Client: A methionine on one strand of this target, an EthD domain-containing protein, is touched by all three binding loops of the starting nanobody. What surrounds it?

The target sequence is: MPVSLQVAYPTRDDTTFDYDYYLTTHMGLVAEHMGPHIQNTVVTKGLAGGPDTPPPFHAIATIVFADQNAMNAAMKASGPVVSDIPNFYNSAPQMLIGEVVG

The starting nanobody is: EVQLVESGGGLVQPGGSLRLSCAASGFTINILYVIGWVRRAPGKGEELVARLDIYSGSTSYADSVKGRFTISADISKNTAYLQMNSLRVEDTAVYYCAKRDWYLLGPESEFDYWGQGTLVTVSS

Consultant: That is Met95, numbering each chain sequentially rather than by an antibody scheme. The structures and effects here all come from prediction, with no binding measurements behind them.

In the binder's CDR1, Asn30, Ile31 and Leu32 gather around the target's helical Val82, with Ile31 also reaching Met95. Tyr55 in CDR2 rests on Met95 and hydrogen-bonds to its backbone. In CDR3, Trp102 covers target Met95 and Ile97, while Tyr103 and Leu104 lie against the helix carrying Asn72.

Client: The first step combines L32I and Y103P. What happens?

Consultant: Leu32 touches target Val82, while Tyr103 lies on target Asn72 and Met75 and hydrogen-bonds to the Lys76 backbone. The pair is computed to be unfavorable, so the start remains the working design. No reliable pose emerges. Proline removes the aromatic ring and constrains the loop, a plausible cause, but isoleucine may contribute.

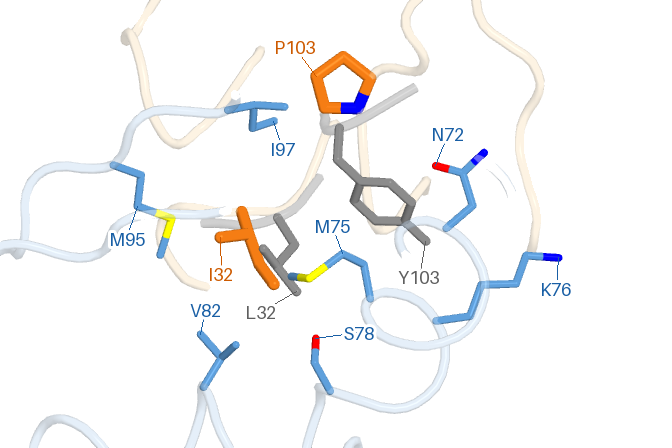
Y103P and L32I near target Asn72, Met75, Lys76 and Val82, with old side chains gray, new ones orange and target residues blue. Throughout, dashed lines are the polar contacts of just the one model drawn; only those that persist from model to model count as bonds in the text.

Client: What about L104D?

Consultant: Leu104 leans on target Asn72. The mutation is computed to be neutral and is not kept. Aspartate finds no lasting partner, while binder Tyr103 gains contact with target Lys76. The leucine's contact seems either minor or easily compensated.

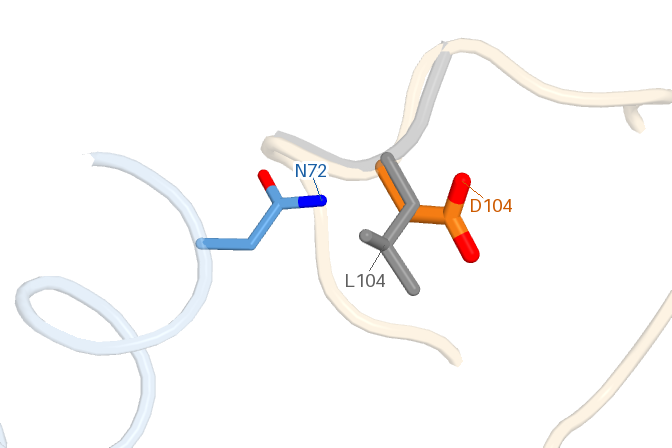
L104D beside target Asn72.

Client: And V34I with G106D?

Consultant: Neither Val34 in CDR1 nor Gly106 in CDR3 consistently touches the target. The pair is expected to enhance affinity, and both mutations enter the working design. The new residues make no stable contact either, so the interface does not explain the gain. An effect on loop shape is possible.

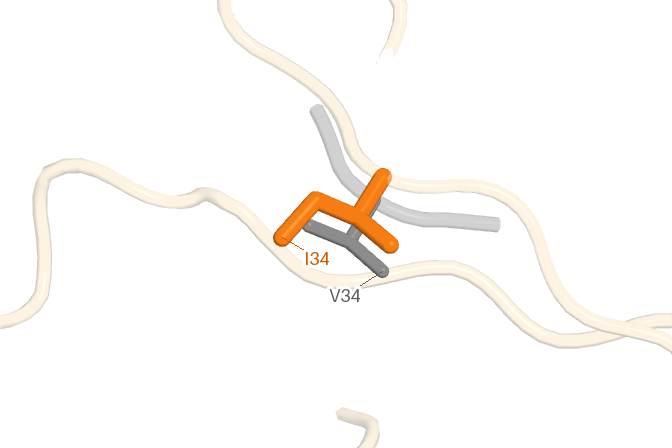
V34I, with no target residue near enough to draw.

Client: How do W102I and Y103L fare?

Consultant: Trp102 covers target Met95 and Ile97, and Tyr103 covers Asn72 and Met75. Replacing both is computed to be strongly unfavorable, and they stay. The variant cannot be placed confidently. Both replacements are hydrophobic, which suggests that greasiness alone cannot substitute for the broad surface of at least one ring.

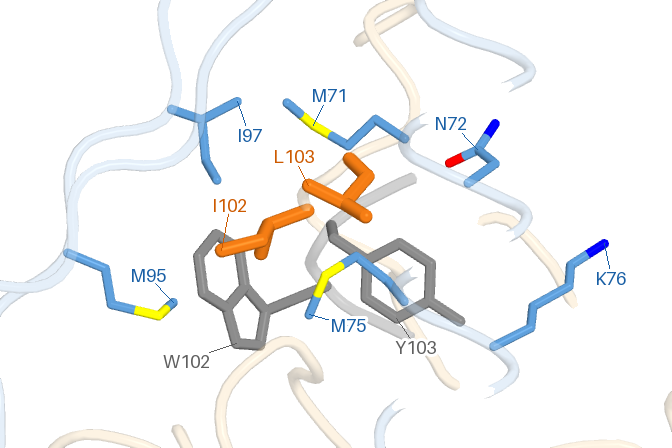
W102I and Y103L with target Asn72, Met75, Met95 and Ile97.

Client: What does T28N with Y103Q do?

Consultant: Thr28 in CDR1 grazes target Ser83, and Tyr103 sits against Asn72 and Met75. This step is expected to reduce affinity and is set aside. Its binding geometry is uncertain. Glutamine can form hydrogen bonds but probably covers methionine less well than a ring does, although T28N could share the blame.

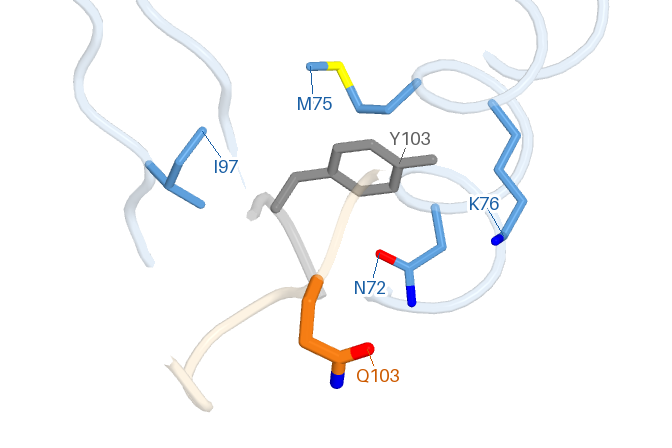
Y103Q near target Asn72, Met75 and Lys76.

Client: What about I31W alone?

Consultant: Ile31 fits among target Val82, Pro93 and Met95. Tryptophan there is computed to be unfavorable, so isoleucine stays. There is no dependable pose to inspect, but the bulky indole may be too large for this hydrophobic patch between helix and strand.

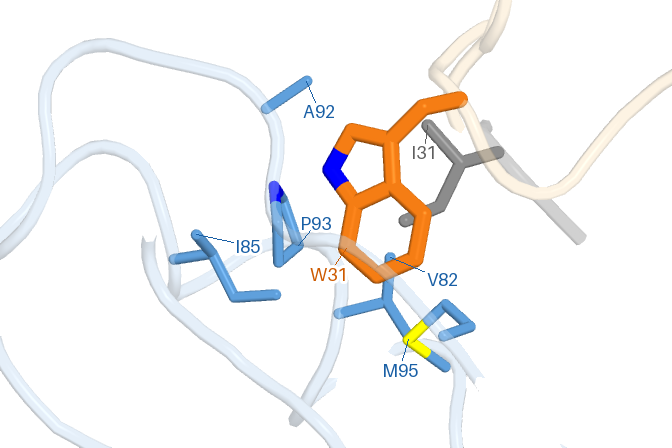
I31W among target Val82, Ile85, Pro93 and Met95.

Client: Suppose Y55N and Y103N come together?

Consultant: Tyr55 contacts target Met95 and bonds to its backbone, while Tyr103 meets Asn72 and Met75. The pair is expected to reduce affinity sharply, and both tyrosines remain. No convincing complex is predicted. Asparagine is probably too short and polar to stand in for tyrosine, though the cost cannot be divided between the positions.

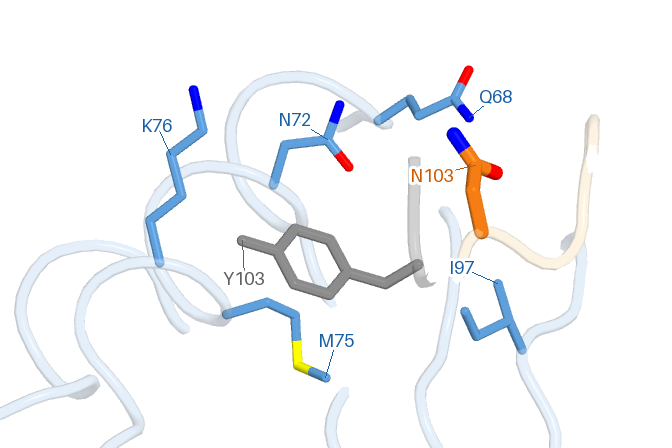
Y103N laid onto the earlier design's pose, near target Asn72, Met75 and Lys76.

Client: And Y55F by itself?

Consultant: Tyr55 supplies both a ring against target Met95 and the hydrogen bond to its backbone. Removing just the hydroxyl is computed to be unfavorable, and tyrosine is retained. The pose becomes uncertain. Since the ring survives, the likely loss is the hydrogen bond, which may help position CDR2 on the strand.

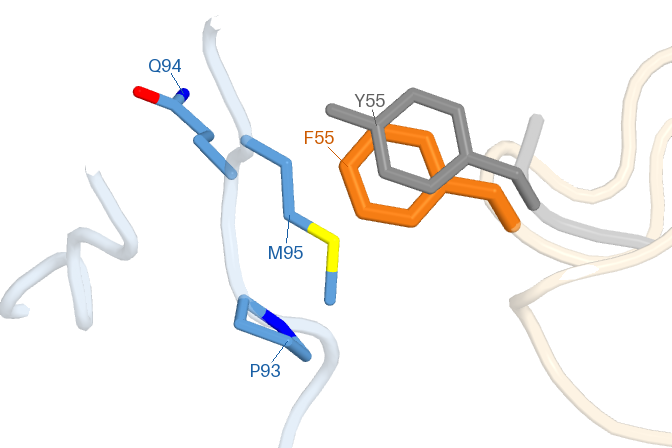
Y55F beside target Pro93, Gln94 and Met95.

Client: What comes of N30T with I31F?

Consultant: Asn30 touches target Val82, and Ile31 touches Val82, Pro93 and Met95. The combination is expected to reduce affinity and is not adopted. Both new residues preserve those contacts, Phe31 adds target Ile85, and binder Tyr103 bonds to the target's Lys76 backbone. The contacts therefore do not explain the decline; the larger ring might fit with some strain.

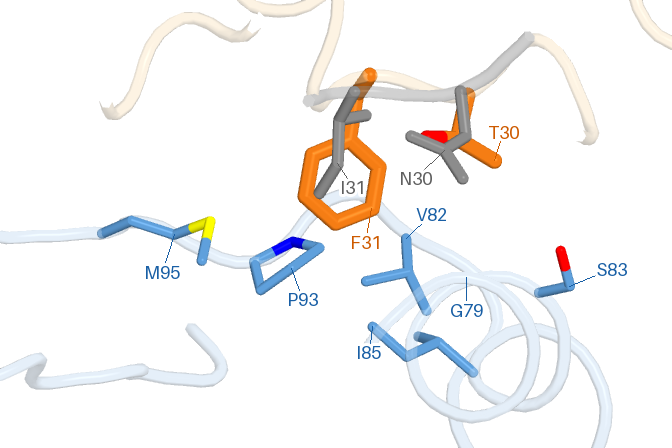
N30T and I31F with target Val82, Ile85, Pro93 and Met95.

Client: How does I54L compare?

Consultant: Ile54 neighbors Tyr55 in CDR2 but has no regular target partner. This mutation is computed to be favorable and joins the working design. Leucine has no such partner either, so any explanation is indirect. Moving the side chain's branch away from the backbone might let the loop settle more comfortably.

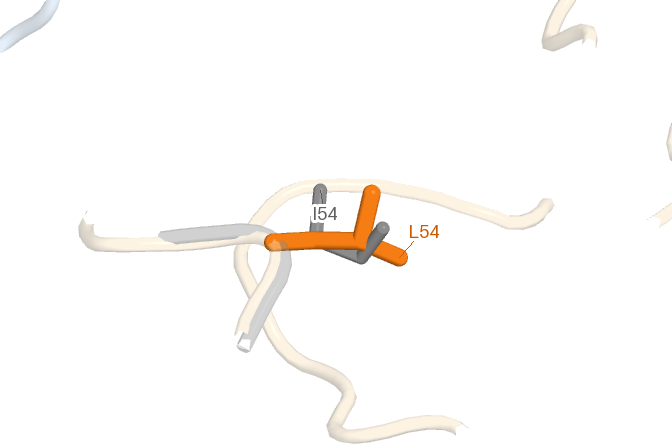
I54L, with no target residue within drawing range.

Client: What is the effect of I31V?

Consultant: Ile31 still nestles among target Val82, Pro93 and Met95. Valine is expected to reduce affinity greatly, so it is rejected. No trustworthy pose remains, despite the loss of only one carbon. Together with the aromatic variants, this suggests a narrow size preference, with valine leaving the patch underfilled.

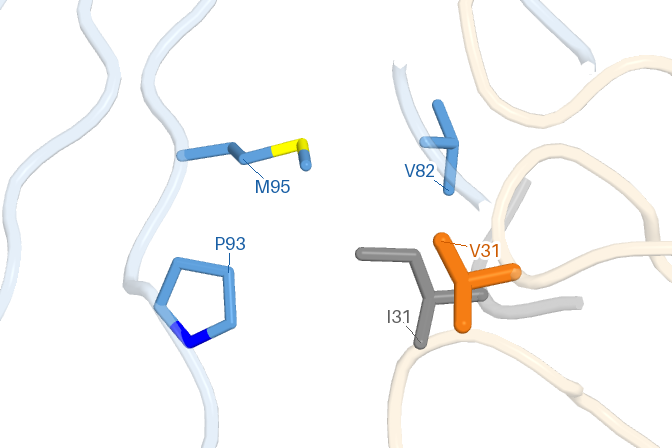
I31V among target Val82, Pro93 and Met95.

Client: And Y103A with L105I?

Consultant: Tyr103 lies over target Asn72 and Met75, and Leu105, also in CDR3, touches target Ile97. This step is computed to be highly unfavorable, leaving the working design unchanged. Its contacts cannot be assigned reliably. Alanine would leave much of the helix surface uncovered, and isoleucine's different branching could add to the cost.

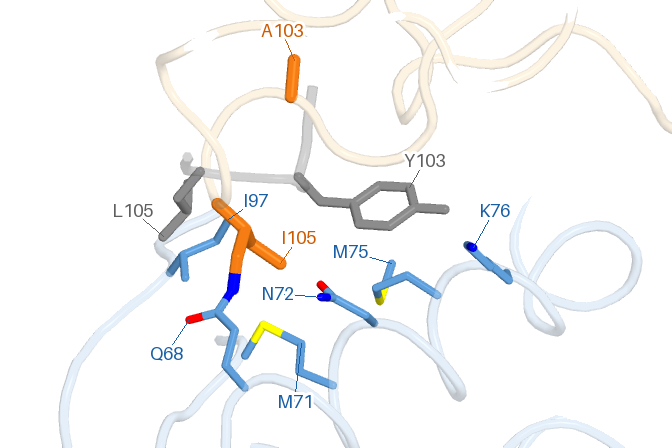
Y103A and L105I near target Asn72, Met75 and Ile97.

Client: What if T28P accompanies L104D?

Consultant: Thr28 brushes target Ser83, and Leu104 rests on Asn72. Together the mutations are computed to be unfavorable, and neither is kept. Pro28 still skims Ser83, Asp104 has no persistent contact, and binder Leu32 loses a contact it now makes with target Met95. Because L104D was neutral in an earlier background, proline disturbing CDR1 is the likelier cause.

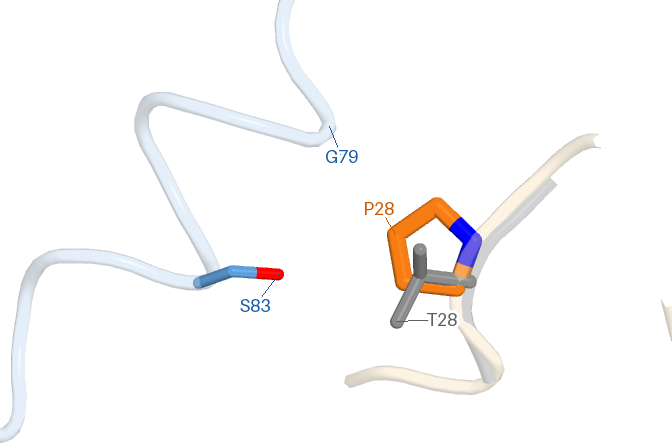
T28P near target Gly79 and Ser83.

Client: How about T28E with P107S?

Consultant: Thr28 only just reaches target Ser83, and Pro107 in CDR3 has no settled contact. The pair is expected to enhance affinity, and both are carried forward. Glu28 hydrogen-bonds to Ser83, while Ser107 gains no target partner. Glutamate's longer reach toward the serine hydroxyl is an appealing explanation, but freeing CDR3 from proline may also help.

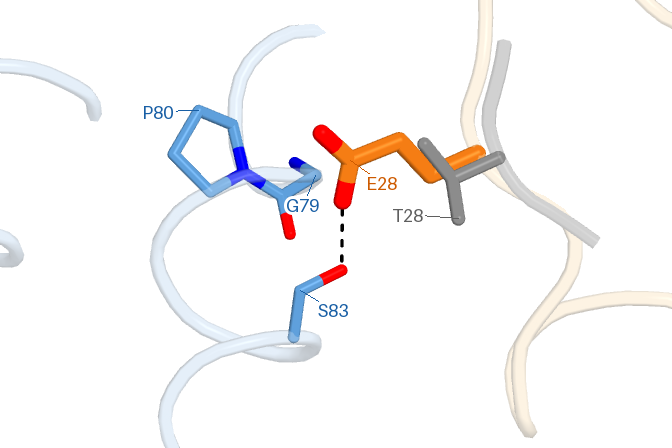
T28E with target Gly79, Pro80 and Ser83.

Client: What follows from N30P and Y55V?

Consultant: Asn30 sits on target Val82, while Tyr55 contacts Gln94 and Met95 and bonds to the latter's backbone. The step is computed to be very unfavorable and is discarded. Pro30 hardly reaches Val82, Val55 retains only nonpolar contact with Met95, and binder Glu28 loses its bond to Ser83. Both loops appear to lose some grip.

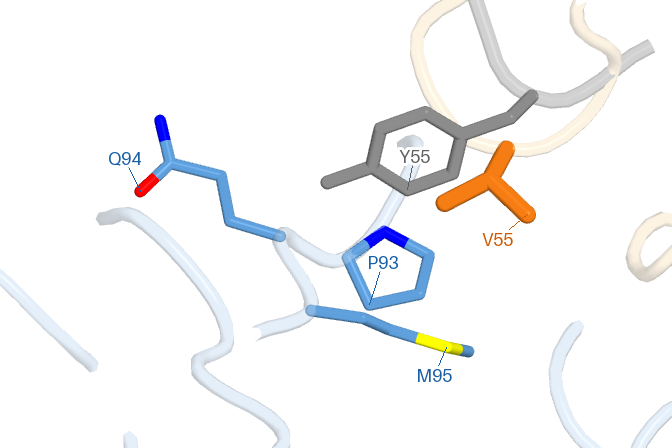
Y55V beside target Pro93, Gln94 and Met95.

Client: And L32P with Y103V?

Consultant: Leu32 now spans target Met75, Val82 and Met95, and Tyr103 lies along Asn72, Met75 and Lys76. These mutations are expected to reduce affinity severely, so neither is retained. The model finds no clear placement. Proline may distort CDR1 and valine offers little reach, so either could uncover the surface around Met75.

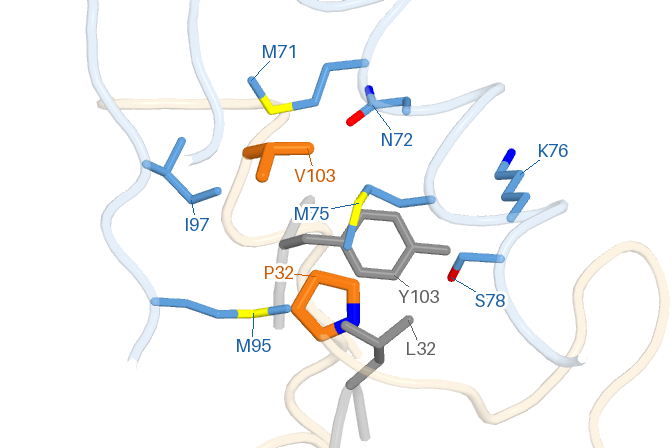
L32P and Y103V with target Asn72, Met75, Lys76 and Met95.

Client: What does D106N do?

Consultant: Asp106 makes glancing contact with target Gln68. Predicted affinity is essentially unchanged, and aspartate stays. Asparagine has no stable target contact. The negative charge thus seems unimportant here, and is unlikely to explain the earlier gain from V34I with G106D.

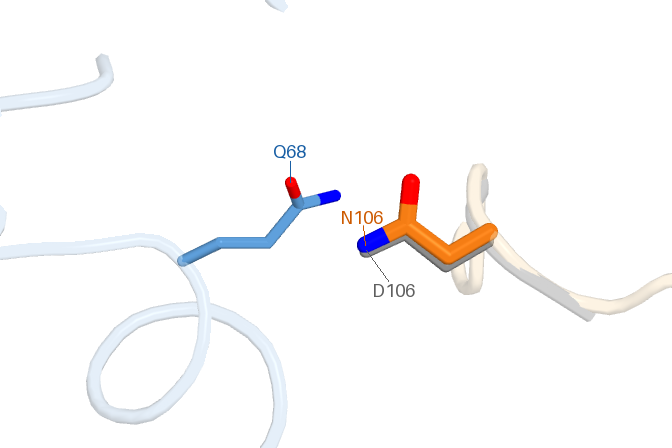
D106N near target Gln68.

Client: What about E28M with Y55F?

Consultant: Glu28 bonds to target Ser83, and Tyr55 rests on Gln94 and Met95 while bonding to the Met95 backbone. The pair is computed to be unfavorable and is left out. Met28 lies against target Gly79 and Pro80, and Phe55 still touches Met95, but both hydrogen bonds disappear. The added nonpolar contact apparently fails to compensate, consistent with the cost of Y55F alone.

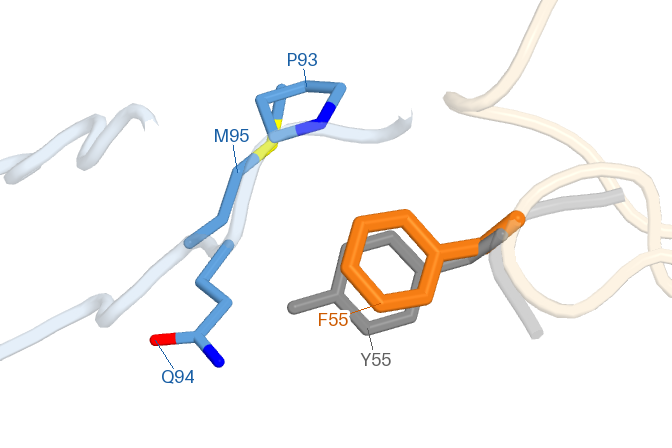
Y55F against target Pro93, Gln94 and Met95.

Client: Which design is best overall?

Consultant: The working design carrying T28E, V34I, I54L, G106D and P107S. It is computed to be far more favorable than the start, with moderate confidence in its predicted interface.

Its sequence is: EVQLVESGGGLVQPGGSLRLSCAASGFEINILYIIGWVRRAPGKGEELVARLDLYSGSTSYADSVKGRFTISADISKNTAYLQMNSLRVEDTAVYYCAKRDWYLLDSESEFDYWGQGTLVTVSS

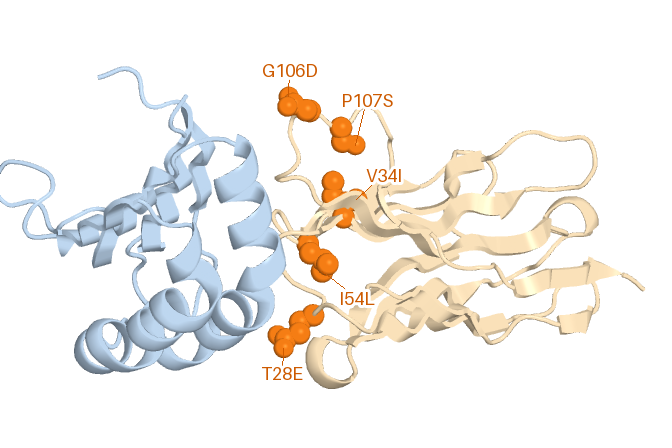
The whole final complex, with the target pale blue, the binder pale orange and side chains that differ from the start as orange spheres.

Client: So what does this target want from a binder?

Consultant: The predictions favor closely fitted hydrophobic cover over target Met75, Val82, Met95 and Ile97, supported by hydrogen bonds. The clearest binder preferences are isoleucine at 31, where both smaller and larger residues fare worse, and tyrosine at 55, whose hydroxyl appears to anchor it to the Met95 backbone.

They also favor keeping leucine at 32 and the aromatic Trp102 and Tyr103, although that evidence comes entirely from paired mutations. At the edge, the best design has Asn30 against target Val82 and glutamate at 28 reaching target Ser83. Binder positions 104 and 106 look more tolerant, and conservative changes away from direct contact, such as leucine at 54, can help.

The predictions argue against shrinking the aromatic residues, removing the hydroxyl at 55 and, more tentatively, putting proline into CDR1. They favor side chains that fit this surface over those that merely touch more of it.